The target is a DUF370 domain-containing protein from Eubacteriales.

Target sequence: MILHIGAREMVFLKDIVAIIRYEGLSQSKDGKSYLGELKAQNHLVDISGGRPSSLVVLKDGRCYLSAISAPTLLHRYEEGGLLDGDEQL

Starting nanobody, numbered sequentially along the chain: QVQLQESGGGLVQAGGSLRLSCAASGRTSSINSMAWFRQTPGKEREFVAAIIFRIGLTLYADSVKGRLTISRGNAKNTVSLQMNVLKPDDTAVYYCAATRTPLPDAADYWGQGTQVTVSS

Predicted structure:
């Protein structure tokens, strides 16, 4: 089961831990610290083309900045299993 | 089936503090995050804060930055909201929410709400 997260990037649904609104992260003390830690560990991959809207957090601690909104990614997440069914189950 | 029970609401004077708690019971093993929302009459419910259990990350609305702190409680599947330097504008019904989804401000389950009233 695969989720498209923009810029031709795909991740397995089962690997996703969180889908977070970028605005909340970038404007909060805890969010800025978290983003800084990700950058320091080379765990942050920016695929947003300079217009980040969401952060997709994976099990292994790697994260993608996506231009696709968190509500849109959640909608795809919830419907992804319907499109590829067997892997969602 | 998840049940959420809030406690700790009440009346407090401006500048005061209050600590809310929420305990989840039932089928809690797949809860991904818990959150606090609040609602004043005539307005939509407003996200306040969330904690994502698996990574320990806390998130806050801009309107409460620096005054409200979400944390895990002492018991499993419990969160609290420490509310400091309270203002009359913080008067609202505060709701605990929980979600199984990856979106921390989604709410699959709601508590009954607890009234917080801040007098001037």
């Amino acid at each position: 089961m695969i989720l498209h997260i923009g810029a031709r990037e795909m991740v397995f649904l089962k690997d996703i831990v969180a889908i977070i609104r970028y605005e909340g992260l970038s404007q909060s003390k805890d969010g800025k610290s978290y983003l800084g830690e990700l950058k320091a560990q080379n765990h942050l991959v920016d695929i947003s083309g300079g217009r980040p809207s969401s952060l997709v957090v994976l099990k292994d601690g790697r994260c993608y900045l996506s231009a696709i909104s968190a509500p849109t990614l959640l909608h795809r997440y919830e419907e992804g299993g319907l499109l590829d069914g067997d892997e969602q189950l | 089936q998840v049940q959420l029970q809030e406690s700790g609401g009440g009346l407090v004077q401006a500048g005061g503090s209050l600590r809310l708690s929420c305990a989840a019971s039932g089928r809690t093993s797949s809860i991904n995050s818990m959150a606090w929302f609040r609602q004043t009459p005539g307005k939509e419910r407003e996200f306040v804060a969330a904690i994502i259990f698996r990574i320990g990350l806390t998130l806050y609305a801009d309107s409460v930055k620096g005054r409200l702190t979400i944390s895990r409680g002492n018991a499993k599947n419990t969160v609290s909201l420490q509310m400091n330097v309270l203002k009359p504008d913080d008067t609202a019904v505060y709701y605990c929410a929980a979600t199984r989804t990856p979106l921390p401000d989604a709410a699959d389950y709601w508590g009954q709400g607890t009234q917080v009233t801040v007098s001037s």

All structures and binding effects described here come from calculation, not experiment.

The first candidate is L59F+P102R. In the nanobody, L59 of CDR2 rests against target I20, while P102 of CDR3 nestles among target I16, A18, I19 and Y77 and shares a backbone hydrogen bond with I19. The pair is predicted to impair binding severely and is dropped. No reliable pose emerges, so neither mutation can be singled out, although a long, charged arginine seems ill suited to proline's largely nonpolar surroundings.

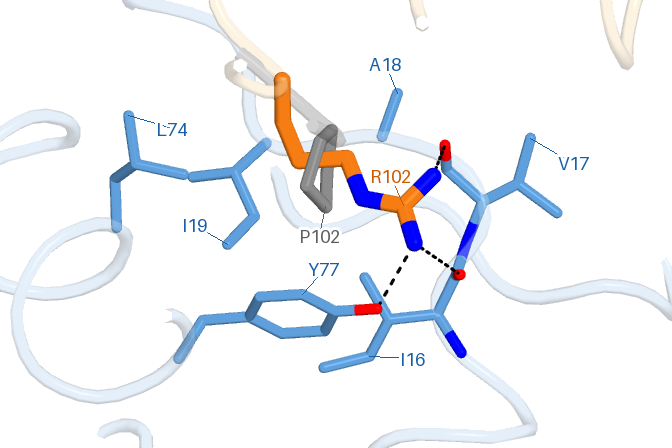
P102R is shown with target I16, A18, I19 and Y77, the old side chain in gray, the new one in orange and target residues in blue. Dashes in these pictures mark polar contacts in a single prediction; the description keeps to bonds found in a majority of the models.

T58K+A106R changes T58 in CDR2, which hydrogen-bonds to target D30, and A106 in CDR3, which has no lasting contact. Predicted affinity increases, making this the best design so far. K58 only grazes D30, but R106 forms a salt bridge with target E78. That new charge pair is the likelier source of the gain, though the mutations are not tested apart.

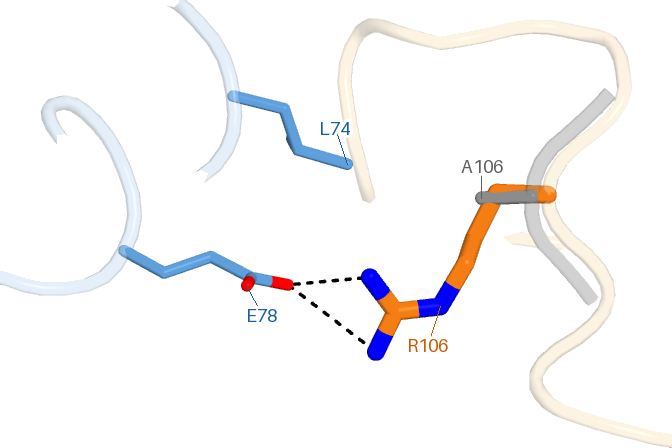
A106R is shown with target L74 and E78.

P102I+P104M replaces both CDR3 prolines: P102, in its niche by target A18 and Y77, and P104, which just brushes target I19. The calculation strongly disfavors the candidate, and it is set aside. The binder has no dependable placement. Proline restricts the backbone, so losing both may loosen a loop that needs a particular shape.

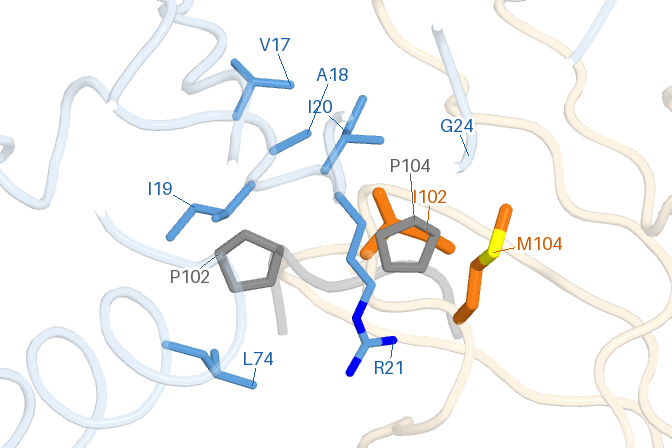
P102I+P104M is shown with target V17 through R21, G24 and L74.

K58R+D105E keeps both charges, altering the lysine that skims target D30 and the CDR3 aspartate that forms a salt bridge with target R21. It is predicted to stabilize the complex, and both mutations are carried forward. R58 now makes a salt bridge with D30, and E105 preserves the one with R21. Longer side chains plausibly reach these partners more comfortably.

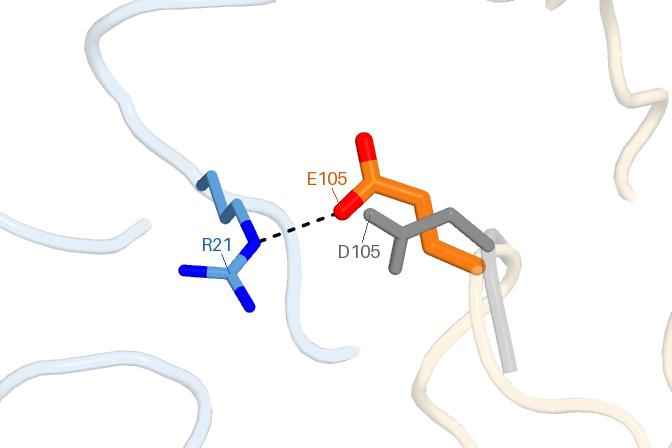
D105E is shown with target R21.

In L57I+E105R, the residues replaced are L57 of CDR2, which lies against target L25 and Y34, and E105, the partner of target R21. Predicted affinity decreases sharply, so the best design so far stands. I57 keeps leucine's contacts, and binder R54 gains a hydrogen bond to the backbone of target K59, but R105 puts a positive charge beside R21. Exchanging attraction for repulsion probably accounts for much of the loss.

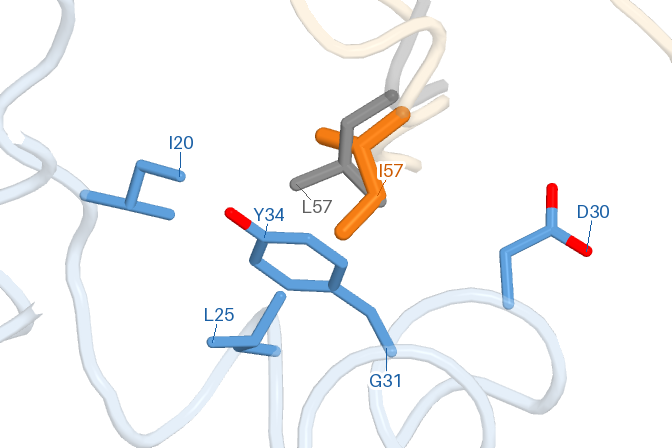
L57I is shown with target I20, L25, D30, G31 and Y34.

R27Y+I55F places aromatic rings at R27 in CDR1, which has no persistent contact, and I55 in CDR2, which touches target Y34 and V57. This is expected to reduce affinity greatly and is not kept. Y27 also finds no steady partner. F55 meets target V17 and V57 but leaves Y34, and binder I52 loses target A18. The larger ring may disturb the close fit of CDR2, although its effect is not isolated.

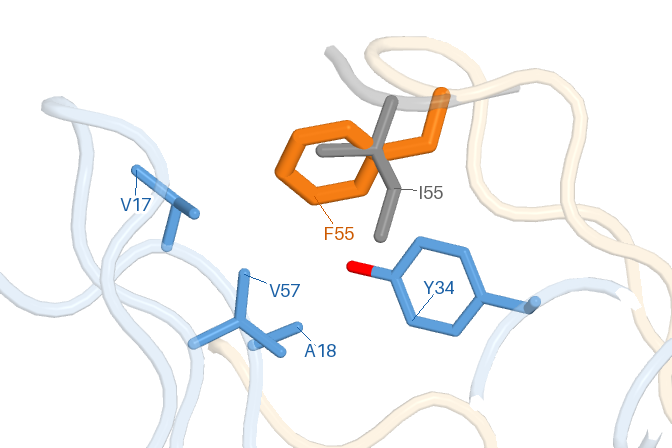
I55F is shown with target V17, A18, Y34 and V57.

The next candidate, N32Y+L59F, alters N32 of CDR1, which hydrogen-bonds to the backbone of target V17, and L59, the neighbor of target I20. It is predicted to destabilize the complex and is discarded. F59 still touches I20, while Y32 leans on V17 and hydrogen-bonds to target Y77. These contacts may not repay the lost backbone bond, or phenylalanine may fit less well than leucine.

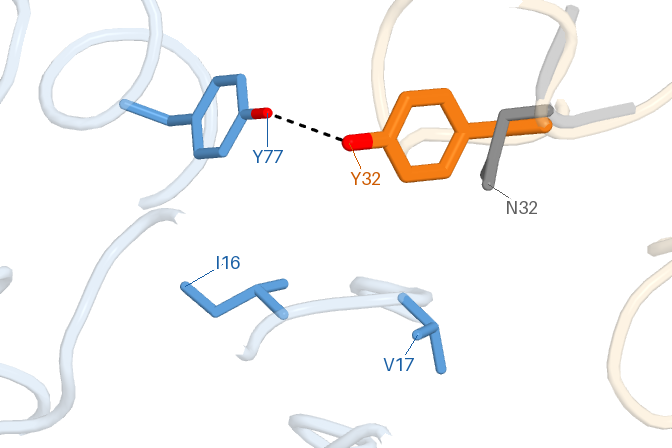
N32Y is shown with target I16, V17 and Y77.

I52Y+E105R changes I52 of CDR2, seated on target A18 and I20, together with the glutamate paired with target R21. The calculation disfavors it heavily, and neither mutation is retained. No trustworthy pose is found. Tyrosine could crowd the target's strand, but the charge reversal has already appeared in a poorly rated candidate, so the share due to I52Y is unknown.

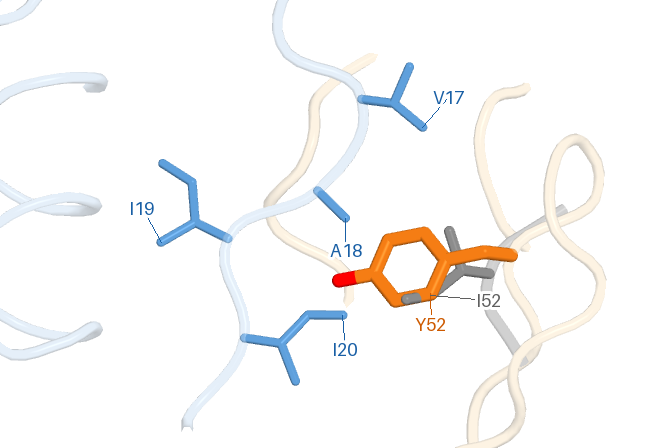
I52Y is shown with target V17, A18, I19 and I20.

L103Y is a single mutation in CDR3, where the leucine contacts target L74. It is predicted to improve binding markedly and becomes the best design so far. Y103 retains L74 and extends to A70 on the same target helix, while binder E105 now lies along target R21 as well as pairing with its charge. The ring probably covers the helix more fully and may help seat the neighboring loop residues.

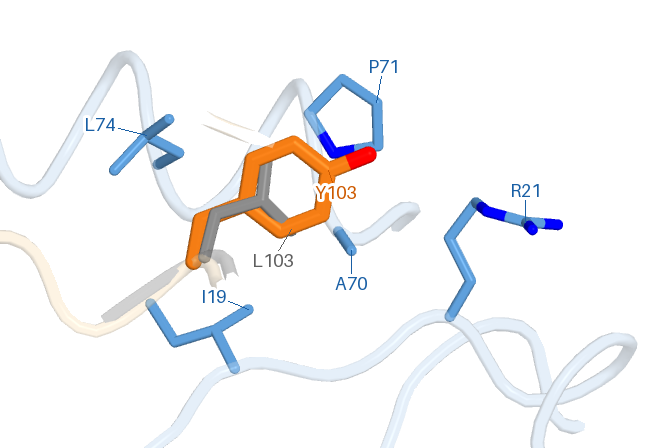
L103Y is shown with target I19, R21, A70, P71 and L74.

N32H+I55P revisits the asparagine bonded to the backbone of target V17 and the isoleucine against target Y34 and V57. A large decrease in predicted affinity follows, and the pair is rejected. H32 keeps the hydrogen bond and adds packing against V17, whereas P55 holds Y34 but loses V57. The lost nonpolar contact, perhaps with a backbone distorted by proline, is the more apparent explanation.

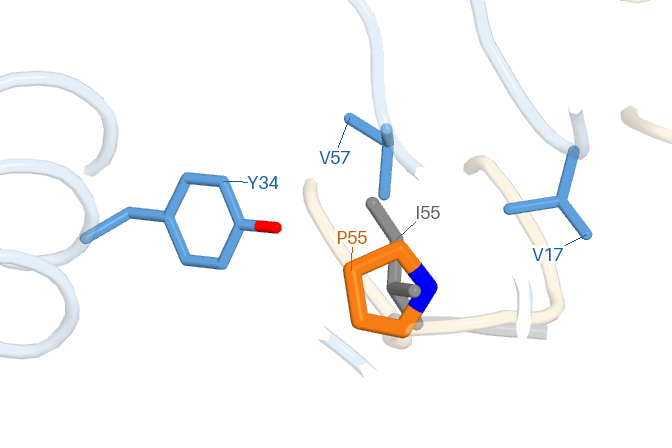
I55P is shown with target V17, Y34 and V57.

P102Y alters only the proline set among target I16, A18, I19 and Y77. This mutation is predicted to destabilize the complex substantially, so proline stays. Y102 preserves the backbone hydrogen bond with I19 and picks up target V17, but no longer packs against I19. So modest a change in contacts hardly explains the size of the loss, which suggests that proline's compact shape and backbone restraint matter in themselves.

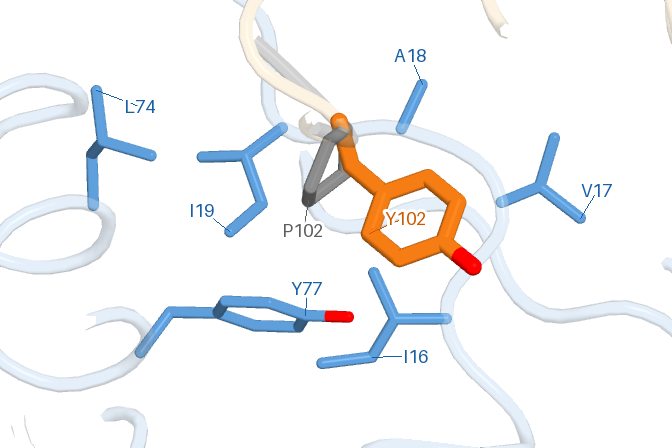
P102Y is shown with target I16 through I19, L74 and Y77.

Y103W+P104V enlarges the ring lying on target A70 and L74 and replaces the proline at the fringe of target I19. The candidate is disfavored by the calculation and goes no further. W103 adds target I19 and R21 to its contacts, but V104 has no steady partner, binder T101 loses target L74, and binder P102 shifts its packing from I19 to V17. Either the bulkier ring or the missing proline may unsettle the loop.

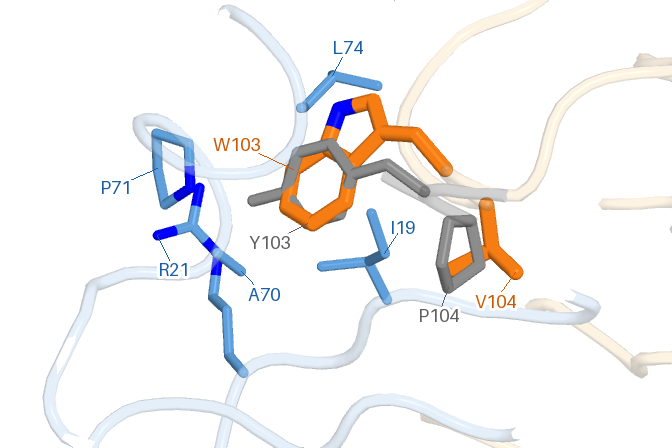
Y103W+P104V is shown with target I19, R21, A70, P71 and L74.

Y103L+R106E changes the tyrosine on target A70 and L74 and the arginine that now both touches L74 and pairs with target E78. It is expected to reduce affinity considerably and is not adopted. L103 gives up A70, binder E105 stops packing along target R21, and E106 keeps L74 but loses the salt bridge. Undoing the favorable tyrosine could explain much of this, with the charge reversal probably adding to the cost.

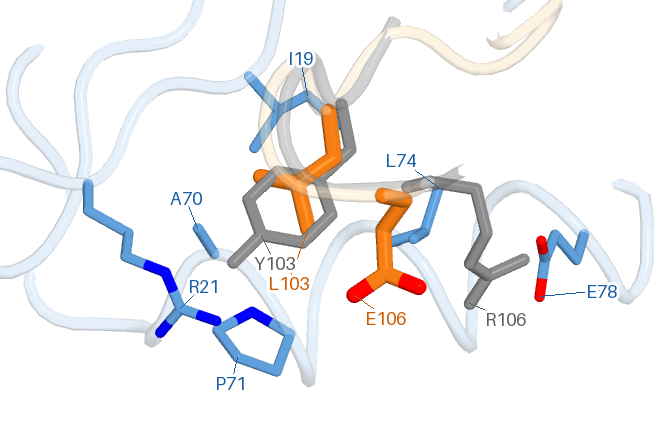
Y103L+R106E is shown with target I19, R21, A70, P71, L74 and E78.

L57I+Y103R acts on the leucine against target L25 and Y34 and the tyrosine against target A70 and L74. Predicted affinity decreases, leaving the best design so far unchanged. I57 keeps its partners. R103 touches L74 and forms a salt bridge with target E78, but A70 is lost, as is the packing of binder T101 on L74 and binder P102 on target I19. Another charge pair seems a poor exchange for the ring's fit, though L57I may also contribute.

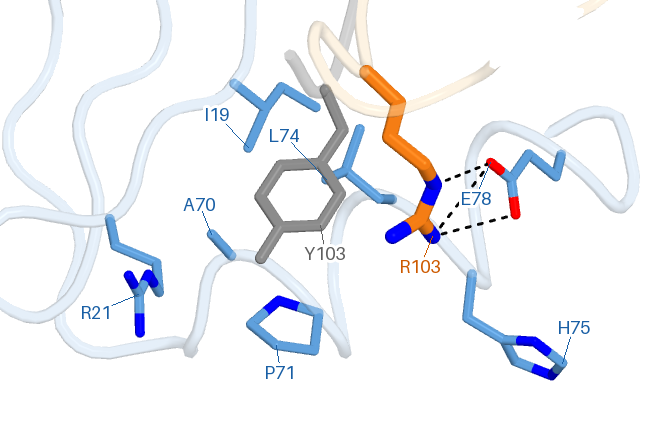
Y103R is shown with target A70, L74, E78 and nearby residues.

E105D shortens the side chain that both lies along target R21 and pairs with its charge. It is predicted to impair binding greatly, and glutamate is retained. D105 still forms the salt bridge, but the packing against R21 disappears, and binder T101 loses target L74. Because the charge is unchanged, glutamate's extra methylene appears to supply the reach needed for a close fit.

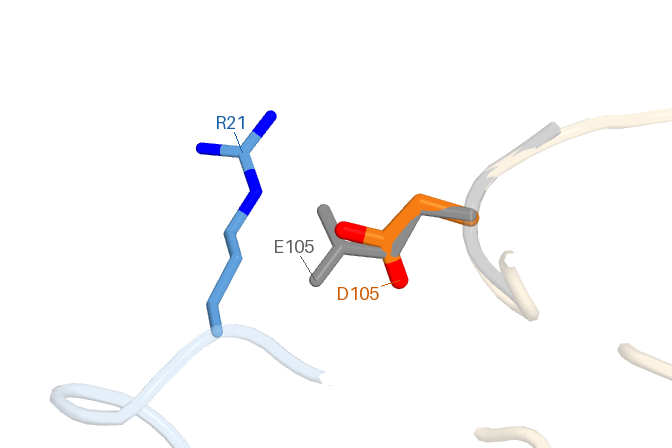
E105D is shown with target R21.

T101A+P102A trims the CDR3 threonine touching target L74 and the proline among target I16, A18, I19 and Y77. The calculation strongly disfavors the pair, which is not carried forward. A101 has no stable contact. A102 keeps A18, Y77 and the backbone hydrogen bond but loses its packing with I16 and I19. Binder Y103 gains a hydrogen bond to target R21, while binder E105 stops packing there. Reduced nonpolar contact and a more flexible loop are the likely costs.

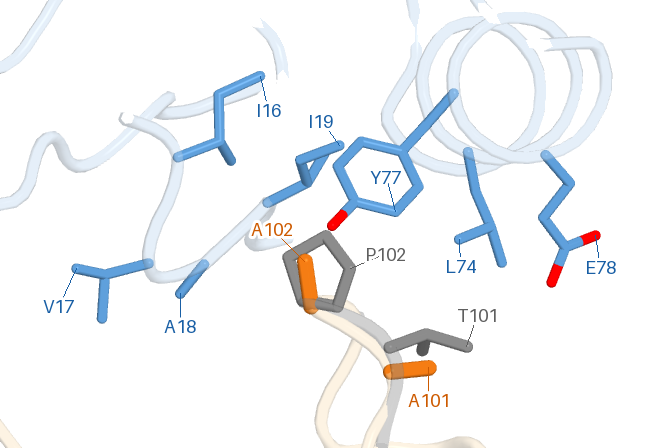
T101A+P102A is shown with target I16 through I19, L74, Y77 and E78.

The best design overall is the candidate that introduced L103Y, which carries T58R+L103Y+D105E+A106R relative to the start. Its modelled interface is confident, and it is predicted to bind far better than the starting nanobody.

Final sequence: QVQLQESGGGLVQAGGSLRLSCAASGRTSSINSMAWFRQTPGKEREFVAAIIFRIGLRLYADSVKGRLTISRGNAKNTVSLQMNVLKPDDTAVYYCAATRTPYPERADYWGQGTQVTVSS

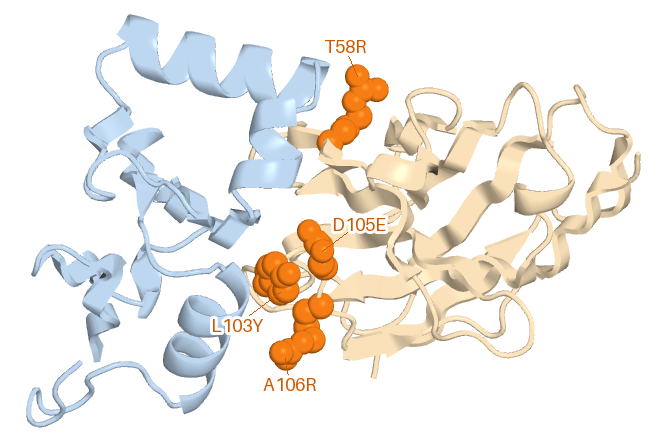
The whole final complex is shown with the target in pale blue, the binder in pale orange and the side chains that differ from the start as orange spheres.

On this target, the predictions favor a closely fitted nonpolar center with complementary charges around it. In CDR3, they favor proline at 102, packed among target I16, A18, I19 and Y77 and bonded backbone to backbone with I19. Beside it, T101 touches target L74, and tyrosine at 103 covers A70 and L74. The preferred charges are glutamate at binder 105 for target R21, arginine at 106 for target E78 and arginine at 58 for target D30. The evidence is most direct for P102, Y103 and E105, each tested by a single mutation.

In CDR2, the favored design keeps aliphatic side chains: I52 on target A18 and I20, I55 on Y34 and V57, L57 on L25 and Y34, and L59 on I20. N32 in CDR1 adds a hydrogen bond to the backbone of target V17. These preferences are less certain, since each position was changed only alongside another.

The predictions argue against replacing P102, shortening E105 or reversing the charge at 105 or 106, and candidates with aromatic rings at the aliphatic CDR2 positions also fare poorly. Added contacts do not guarantee higher predicted affinity, particularly when the new side chain appears to pull its neighbors out of place.